Residue replacements in a nanobody designed against holo-[acyl-carrier-protein] synthase

The target was holo-[acyl-carrier-protein] synthase from Dehalococcoides mccartyi.

Target sequence: MLYTGTDIIEIRRIKAAQARWGKRFLNRIFTPAELSLCKDRLPSLAARFAAKEAVIKALSLPKNQSYSEIETLNLPDGQPSVNLYGQALAKAITLGIKQISVSLSHCREYAIAMVVAQD

Starting nanobody, numbered sequentially along the chain: QVQLVESGGGLVQAGDSLRLSCAASGRTSSITYMAWFRQAPGKEREFVAAINWSDGSTYYADSVRGRFTISKDNAKNTVNLRMNSLKSEDTAIYYCAAVQQINVPGSSTLIILYYWGQGTQVTVSS

A model of the two together, with the target as the first chain:
């Protein structure tokens, strides 16, 4: 069975949240590794936020799901890859998920993530 | 490679208790979760319980919550399932699973690997 999720976000919403809440927003949403990878590049942060939302949709995680349990880093070749922790991983185990694939893209104003999981 | 050996299965009466144990060996350093699944004849394997190997957080299927307890011993690389108030519907082969995450080089894909034991039979008679 295939499980799919997609999310699109305005990059300026990430910019506005960072401007309003500073590092509290970043640390609540992103892992230290994601922050180290993305630094202050807003399109990269926005894409990883969209990836968290896409995983939540694909696995039917609850609305109060911790975003730090869904992490998107780069492999050495630059390709994105998702890691799951905590409740997100427990849900994947419950569903018998064997593979999770992610694709990220952005333009000047928007970032998008697509996730496909398979049992 | 990870090898898993379950023990503790058997024939019991409804209302009895039983404790299953699973010993993990081999390349165990990359295991993130240990879990129990079960399979009754003619049915698909279903989730029973899981434990986070690092922080000990536990997760249970609704059908066993309150009756079963999963626990771990990190020093011995073992996980246990204490089953109380057993019912005939708990009759199944119980499988231990080790869960590992692998990122595929050259791909945007996470693989979640499950290593399975051979299973141990639990039979609950009325």
């Amino acid at each position: 069975m295939l499980y799919t999720g997609t999310d699109i976000i305005e990059i300026r919403r990430i910019k506005a949240a960072q401007a309003r809440w500073g590092k509290r927003f970043l640390n609540r949403i992103f892992t230290p590794a994601e922050l180290s990878l993305c630094k202050d590049r807003l399109p990269s942060l926005a894409a990883r936020f969209a990836a968290k939302e896409a995983v939540i949709k694909a696995l039917s995680l609850p609305k109060n799901q911790s975003y730090s349990e869904i992490e998107t880093l780069n492999l050495p070749d630059g390709q994105p890859s998702v890691n799951l922790y905590g409740q997100a991983l427990a849900k994947a185990i419950t569903l018998g998920i064997k593979q999770i694939s992610v694709s990220l893209s952005h333009c000047r104003e928007y970032a998008i993530a697509m996730v496909v999981a398979q049992d | 490679q990870v090898q898993l050996v379950e023990s503790g299965g058997g024939l019991v009466q409804a209302g009895d208790s039983l404790r299953l144990s699973c010993a993990a060996s081999g390349r165990t350093s990359s295991i993130t979760y240990m879990a129990w699944f079960r399979q009754a004849p003619g049915k698909e394997r279903e989730f029973v319980a899981a434990i986070n190997w690092s922080d000990g957080s536990t997760y249970y299927a609704d059908s066993v919550r309150g009756r079963f307890t999963i626990s771990k011993d990190n020093a011995k690389n073992t996980v246990n399932l204490r089953m109380n108030s057993l019912k005939s519907e708990d009759t199944a082969i119980y499988y231990c699973a080790a869960v590992q995450q692998i990122n595929v080089p050259g791909s945007s894909t996470l693989i979640i690997l499950y290593y399975w034991g051979q299973g141990t039979q639990v039979t609950v008679s009325s």

All structures and binding effects here were model predictions, and experiments might show something different.

The first round introduced Ile112Pro in the binder's CDR3. Ile112 had packed against target Ile97 and Lys98 and shared a backbone hydrogen bond with Lys98. Relative to the starting design, the first baseline, the mutant was classified as strongly affinity-reducing in the prediction. It could not be placed reliably on the target. Proline lacks an amide hydrogen and restricts the backbone, so it probably disrupted pairing with the target strand.

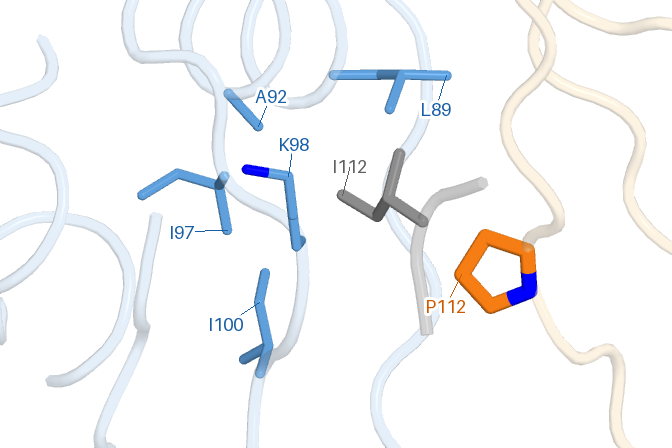
Ile112Pro laid onto the earlier pose near target Ile97 and Lys98, with the old side chain gray, the new one orange and target residues blue. Each close-up shows one of several predicted models, with close polar atoms joined by dashes; the description keeps to bonds found in a majority of the models.

The second round combined Tyr59His in CDR2 with Ser108Met and Thr109Val in CDR3. Tyr59 had touched target Gln87, Ser108 had hydrogen-bonded to target Gln79, Pro80 and Val102, and Thr109 to target Ser101. The predicted binding outcome, against the baseline, was a loss. His59 made no lasting contact, Met108 packed on Gln79 and Pro80 but kept only the backbone bond to Val102, and Val109 rested on target Gln99. Losing hydroxyl-mediated bonds may have mattered, although no replacement could be blamed individually.

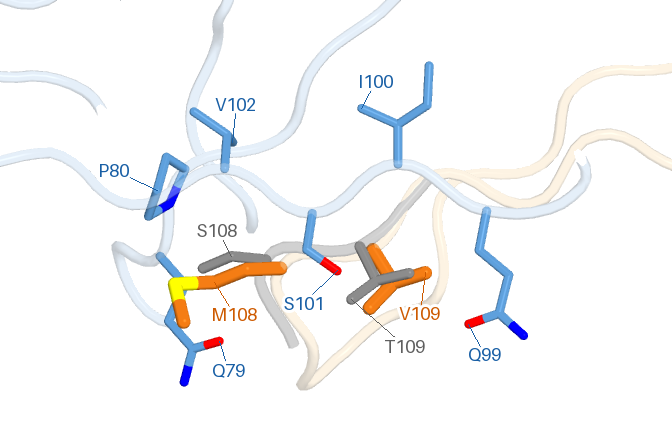
Ser108Met and Thr109Val beside target Gln79, Pro80 and Gln99 through Val102.

The third round brought Thr28Ile and Thr32Asp in CDR1 and Ser107Thr in CDR3. Neither threonine had a steady target contact, while Ser107 grazed target Leu75, Asp77, Gln79 and Pro80. Predicted binding improved, and this variant became the baseline. The new residues engaged the target no more than the old ones, so the contacts neither explained the gain nor singled out its source.

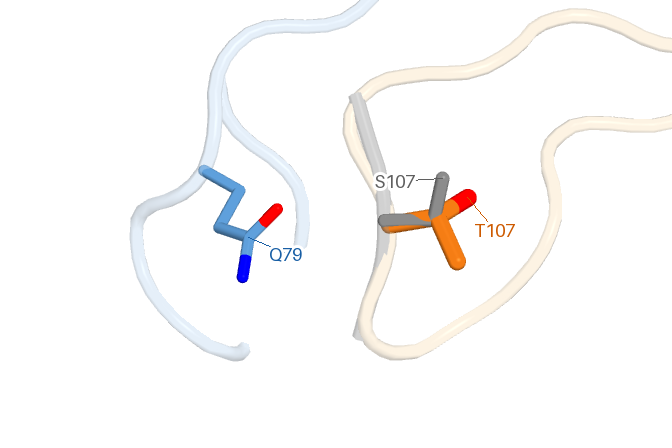
Ser107Thr beside target Gln79.

The fourth round tested Tyr59Val in CDR2, where the tyrosine now lay against target Gly86, Gln87 and Ala90. This binder was predicted to bind about as strongly as the baseline, which was retained. Valine kept Gly86 and Gln87 but lost Ala90, suggesting that a large ring was dispensable here.

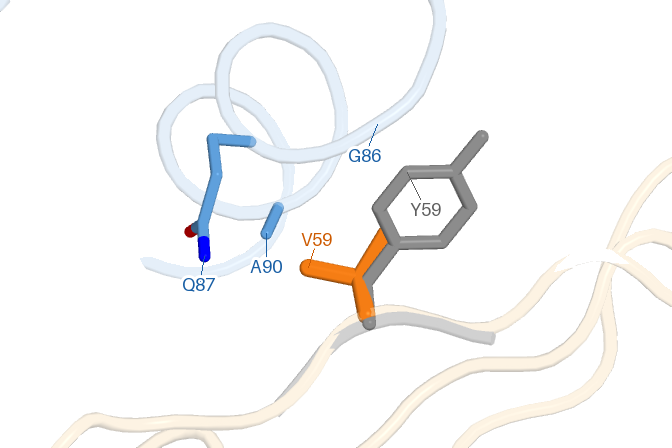
Tyr59Val near target Gly86, Gln87 and Ala90, with the old binder laid onto the new pose.

The fifth round made the replacement Ile112Phe, at the CDR3 residue that packed on target Ile97 and Lys98. The variant was expected to show weaker binding than the baseline and was dropped. Phenylalanine kept those contacts and the backbone bond, and also reached target Leu84, Leu89, Ala92 and Ile100. However, binder Ser108 lost its bonds to target Gln79 and Pro80, and binder Tyr114 its packing on Ile97. The larger ring may have gained contacts at the cost of displacing the rest of the loop.

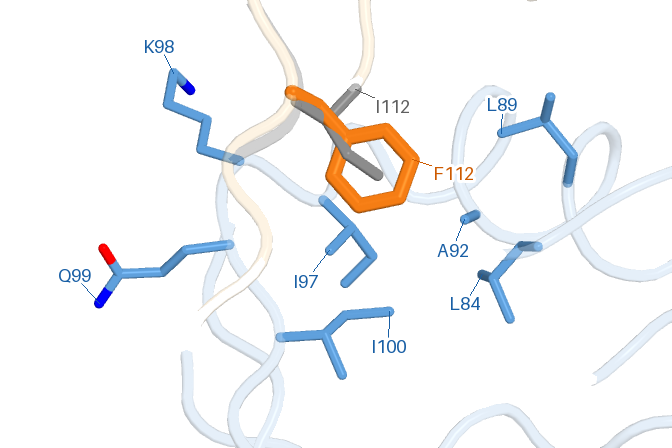
Ile112Phe among target Leu84, Leu89, Ala92 and Ile97 through Ile100.

The sixth round examined Tyr33Phe in CDR1. Tyr33 had hydrogen-bonded to the backbone of target Gly86 and packed on target Leu89 and Ile93. The computed verdict was greatly improved binding, and Phe33 entered the baseline. The ring gave up the hydrogen bond and added target Ala90 to its packing. Binder Gln101 and Leu110 gained contacts with target Leu84 and Val82, respectively, while some others lapsed. A hydroxyl is costly to strip of water, and without it the ring probably sat more comfortably on this nonpolar helix face.

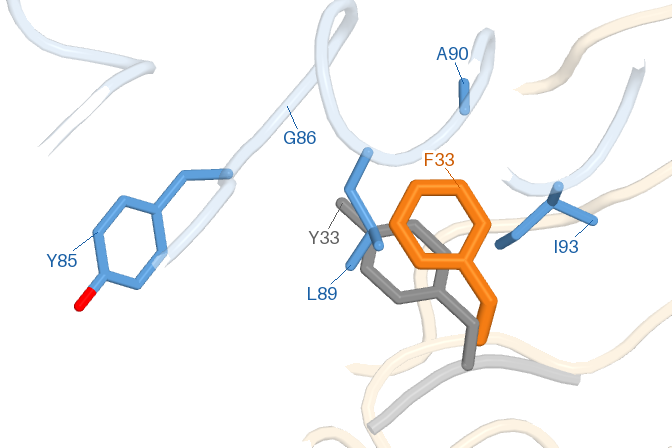
Tyr33Phe beside target Gly86, Leu89, Ala90 and Ile93.

The seventh round tried Thr109Ile in CDR3, where threonine hydrogen-bonded to target Ser101. The prediction classified the mutant as affinity-neutral, leaving the baseline in place. Isoleucine only brushed target Ser81 and Gln99 through Ser101, and binder Ser108 lost its bonds to target Gln79 and Pro80. These polar contacts apparently contributed little, which also cautioned against blaming their loss for earlier outcomes.

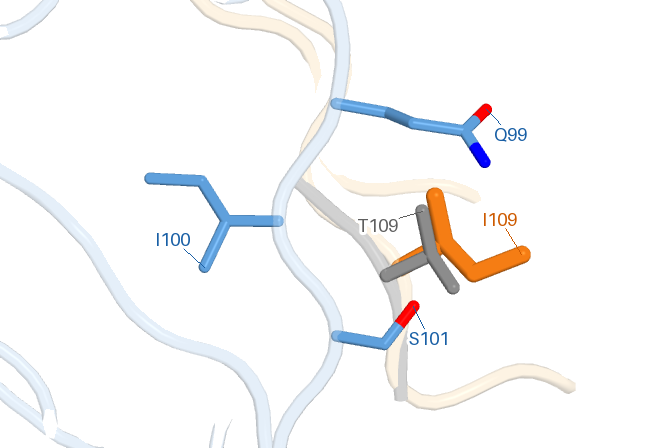
Thr109Ile beside target Gln99, Ile100 and Ser101.

The eighth round introduced Asn52Trp in CDR2, at a residue that only skimmed target Gly86. Compared with the baseline, the modelled outcome was a large loss of binding. Tryptophan packed on target Tyr85, and binder Tyr60 gained a backbone bond to target Gln87. Meanwhile, binder Phe33 lost target Ala90, and framework Phe47 moved onto Ala90 from target Ile93 and Thr94. The bulky indole seemed to have shifted the nanobody along the helix.

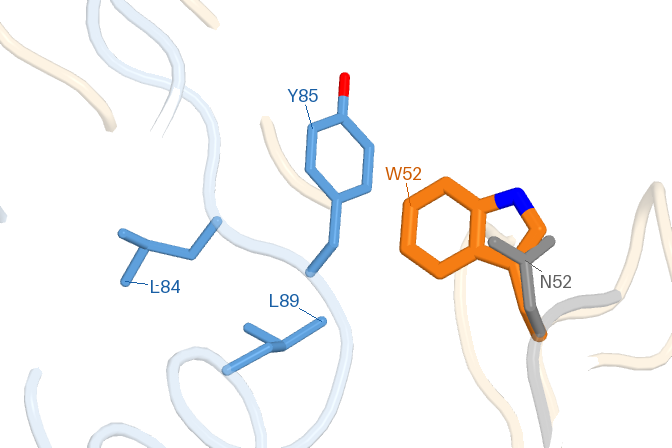
Asn52Trp near target Leu84, Tyr85 and Leu89, with the old binder laid onto the new pose.

The ninth round tested Leu110His in CDR3. Leu110 had packed on target Val82 and Ile100 and paired with the Ile100 backbone. Predicted binding deteriorated sharply relative to the baseline. Histidine preserved these contacts and added hydrogen bonds to target Asn83 and the Val82 backbone, while binder Asn103 and Ser108 lost bonds. The new hydrogen bonds probably could not repay the burial of a polar ring among aliphatic side chains.

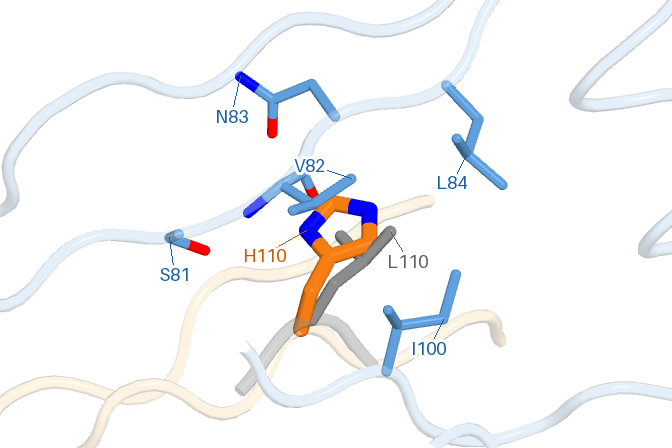
Leu110His beside target Ser81 through Leu84 and Ile100.

The tenth round evaluated Gln101His in CDR3. Gln101 had hydrogen-bonded to the backbone of target Leu84 and packed on Leu84 and Leu89. This binder was predicted to bind far more weakly than the baseline. Histidine made only glancing contact with target Asn83, Leu84 and Leu89, and binder Asn103 lost its bonds to target Ser81 and Val82. The rigid ring likely could not reach the backbone as the flexible glutamine had.

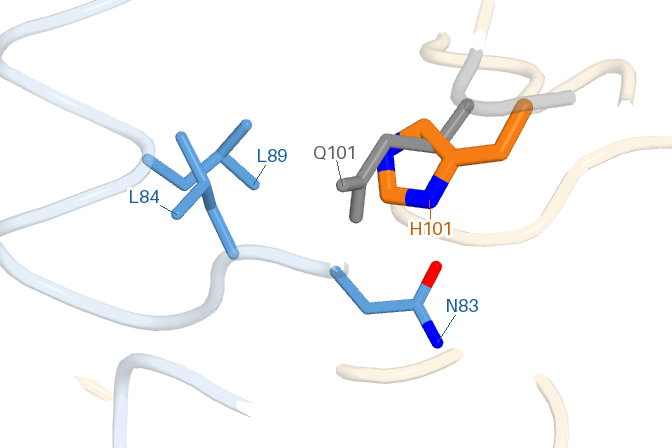
Gln101His near target Asn83, Leu84 and Leu89.

The eleventh round made the replacement Ile102Thr, at a CDR3 position with no persistent target contact. The variant was expected to bind more strongly than the baseline and succeeded it. Threonine also stayed clear of the target, and binder Gln101 lost its packing on target Leu84 and Leu89, so the contacts did not account for the gain.

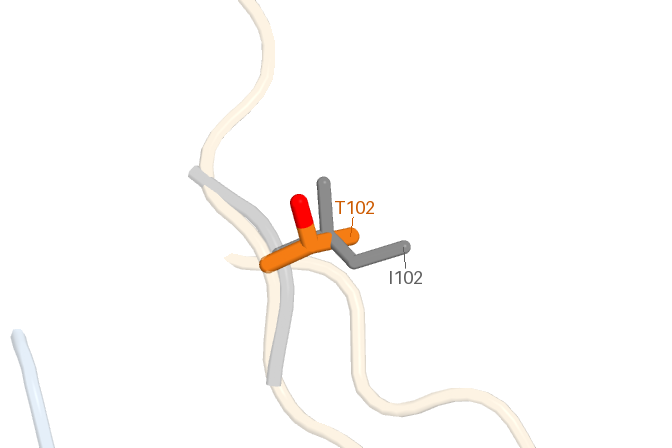
Ile102Thr, with no target residue close enough to be drawn.

The twelfth round combined Asn103Arg, Gly106Gln and Thr109Tyr in CDR3. Asn103 had packed on target Leu75 and hydrogen-bonded to target Ser81, the Gly106 backbone had bonded to target Asp77, and Thr109 to target Ser101. The predicted verdict was reduced binding, and the baseline stood. Arg103 bonded to target Ser81, Val82 and Asn83, and Tyr109 packed on target Gln99 and Ser101. However, Gln106 lost contact, and binder Ser108 lost its backbone bond to target Val102. The larger residues may together have distorted the loop tip.

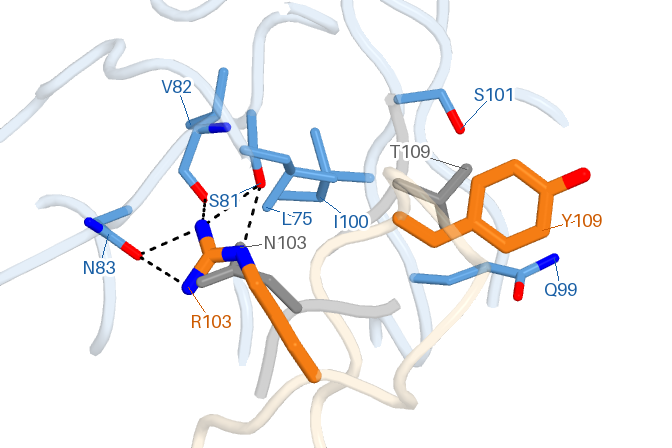
Asn103Arg and Thr109Tyr near target Leu75, Ser81 through Asn83 and Gln99 through Ser101.

The thirteenth round examined Asp55Ser in CDR2, where aspartate had no regular contact with the target. The mutant was classified as strongly affinity-reducing in the model and was discarded. Serine made no steady contact either, leaving the result unexplained, although an effect on loop shape or overall charge was possible.

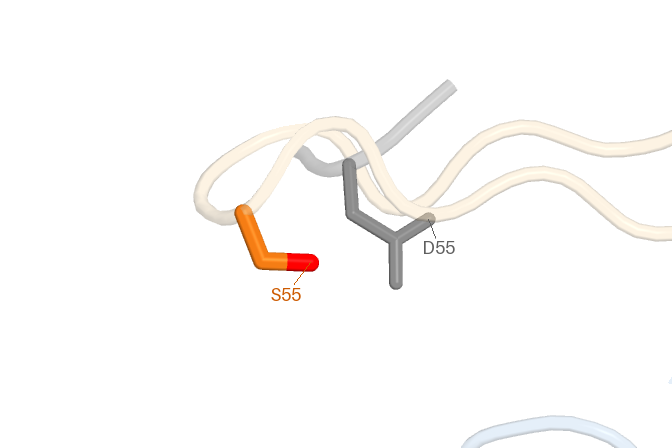
Asp55Ser, with no target residue near enough to be shown.

The fourteenth round joined Tyr59Arg in CDR2 with Leu110Phe and Ile112Leu in CDR3. Tyr59 had packed on target Gln87 and Ala90, Leu110 on target Val82, Leu84 and Ile100, and Ile112 on target Ile97 and Lys98. Against the baseline, the predicted outcome was a large loss. Arg59 kept only Ala90, while Phe110 added target Asn83 and Leu112 added target Leu89. Binder Gly106 and Ser108 lost their backbone bonds to target Asp77 and Val102. Altered packing may have pried the loop away, but the individual effects were not separable.

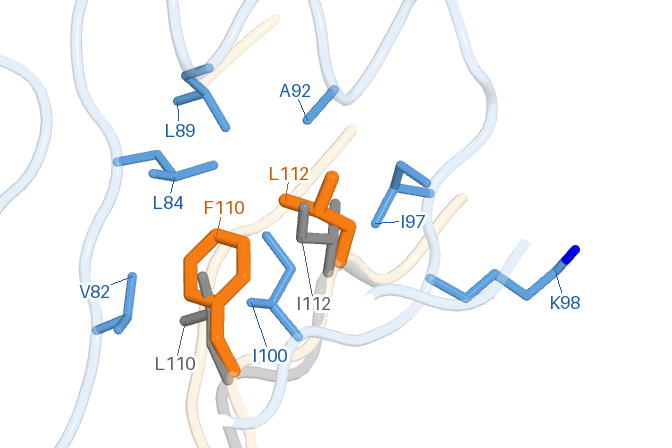
Leu110Phe and Ile112Leu among target Val82, Leu84, Leu89, Ile97, Lys98 and Ile100.

The fifteenth round brought Ile31Arg in CDR1 with Thr109Ile and Ile111Arg in CDR3. Ile31 had no stable contact, Thr109 bonded to target Ser101, and Ile111 grazed target Lys98 and Gln99. Predicted binding remained essentially unchanged, and the baseline was kept. Arg31 brushed target Asn83 and Leu89, Ile109 packed on Gln99, and Arg111 stayed as peripheral as its predecessor. The arginines were probably exposed enough to be tolerated, though offsetting effects could not be excluded.

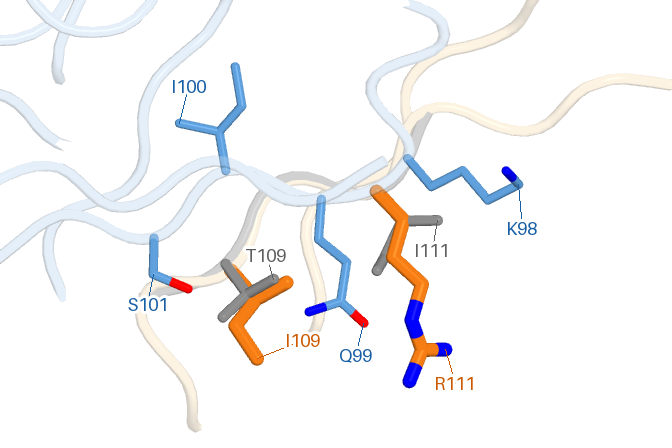
Thr109Ile and Ile111Arg beside target Lys98 through Ser101.

The sixteenth round tested Thr109Ile alone on the current baseline, whose threonine still bonded to target Ser101. This binder was predicted to bind about as strongly as the baseline and was not adopted. Isoleucine again only brushed target Ser81 and Gln99 through Ser101, and binder Leu110 lost contact with target Val82. The hydroxyl once more appeared dispensable.

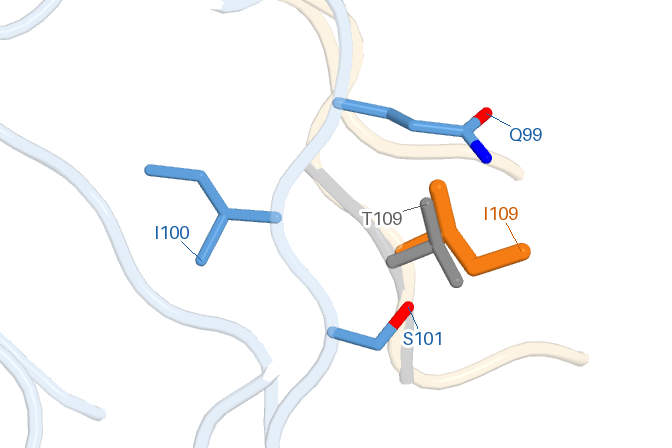
Thr109Ile near target Gln99, Ile100 and Ser101.

The best design was therefore that of the eleventh round, carrying Thr28Ile, Thr32Asp, Tyr33Phe, Ile102Thr and Ser107Thr. It had a confidently modelled interface and was predicted to bind far better than the starting nanobody.

Final sequence: QVQLVESGGGLVQAGDSLRLSCAASGRISSIDFMAWFRQAPGKEREFVAAINWSDGSTYYADSVRGRFTISKDNAKNTVNLRMNSLKSEDTAIYYCAAVQQTNVPGTSTLIILYYWGQGTQVTVSS

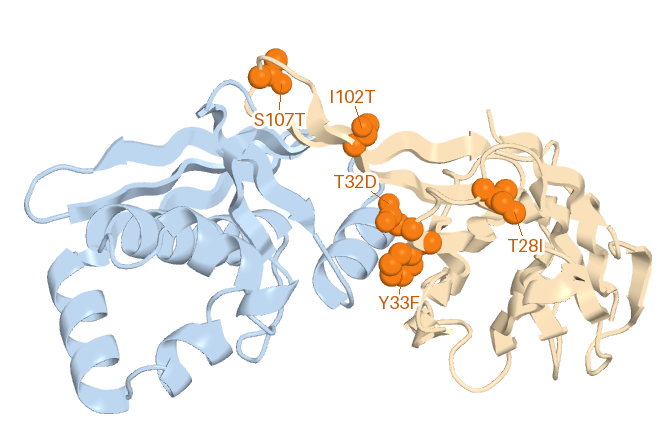
The whole final complex, with the target pale blue, the binder pale orange and side chains that differ from the start as orange spheres.

Overall, the predictions favored a binder that covered the target helix at Leu89, Ala90 and Ile93 with nonpolar side chains, notably phenylalanine rather than tyrosine at binder position 33, supported by Phe37, Phe47 and Val99. They also favored backbone pairing of binder Ser108, Leu110 and Ile112 with target Val102, Ile100 and Lys98, with medium-sized aliphatic side chains at 110 and 112. Glutamine at binder position 101, reaching the target Leu84 backbone, was preferred to histidine. Binder position 59 tolerated valine and 109 tolerated isoleucine, while Thr102 and Asp55 were favored without evident contacts.

The predictions argued against proline or phenylalanine at binder position 112, histidine at 110, tryptophan at 52 and, less certainly, larger residues at the CDR3 tip. Extra contacts were repeatedly predicted to bring no benefit when the surrounding fit was disturbed.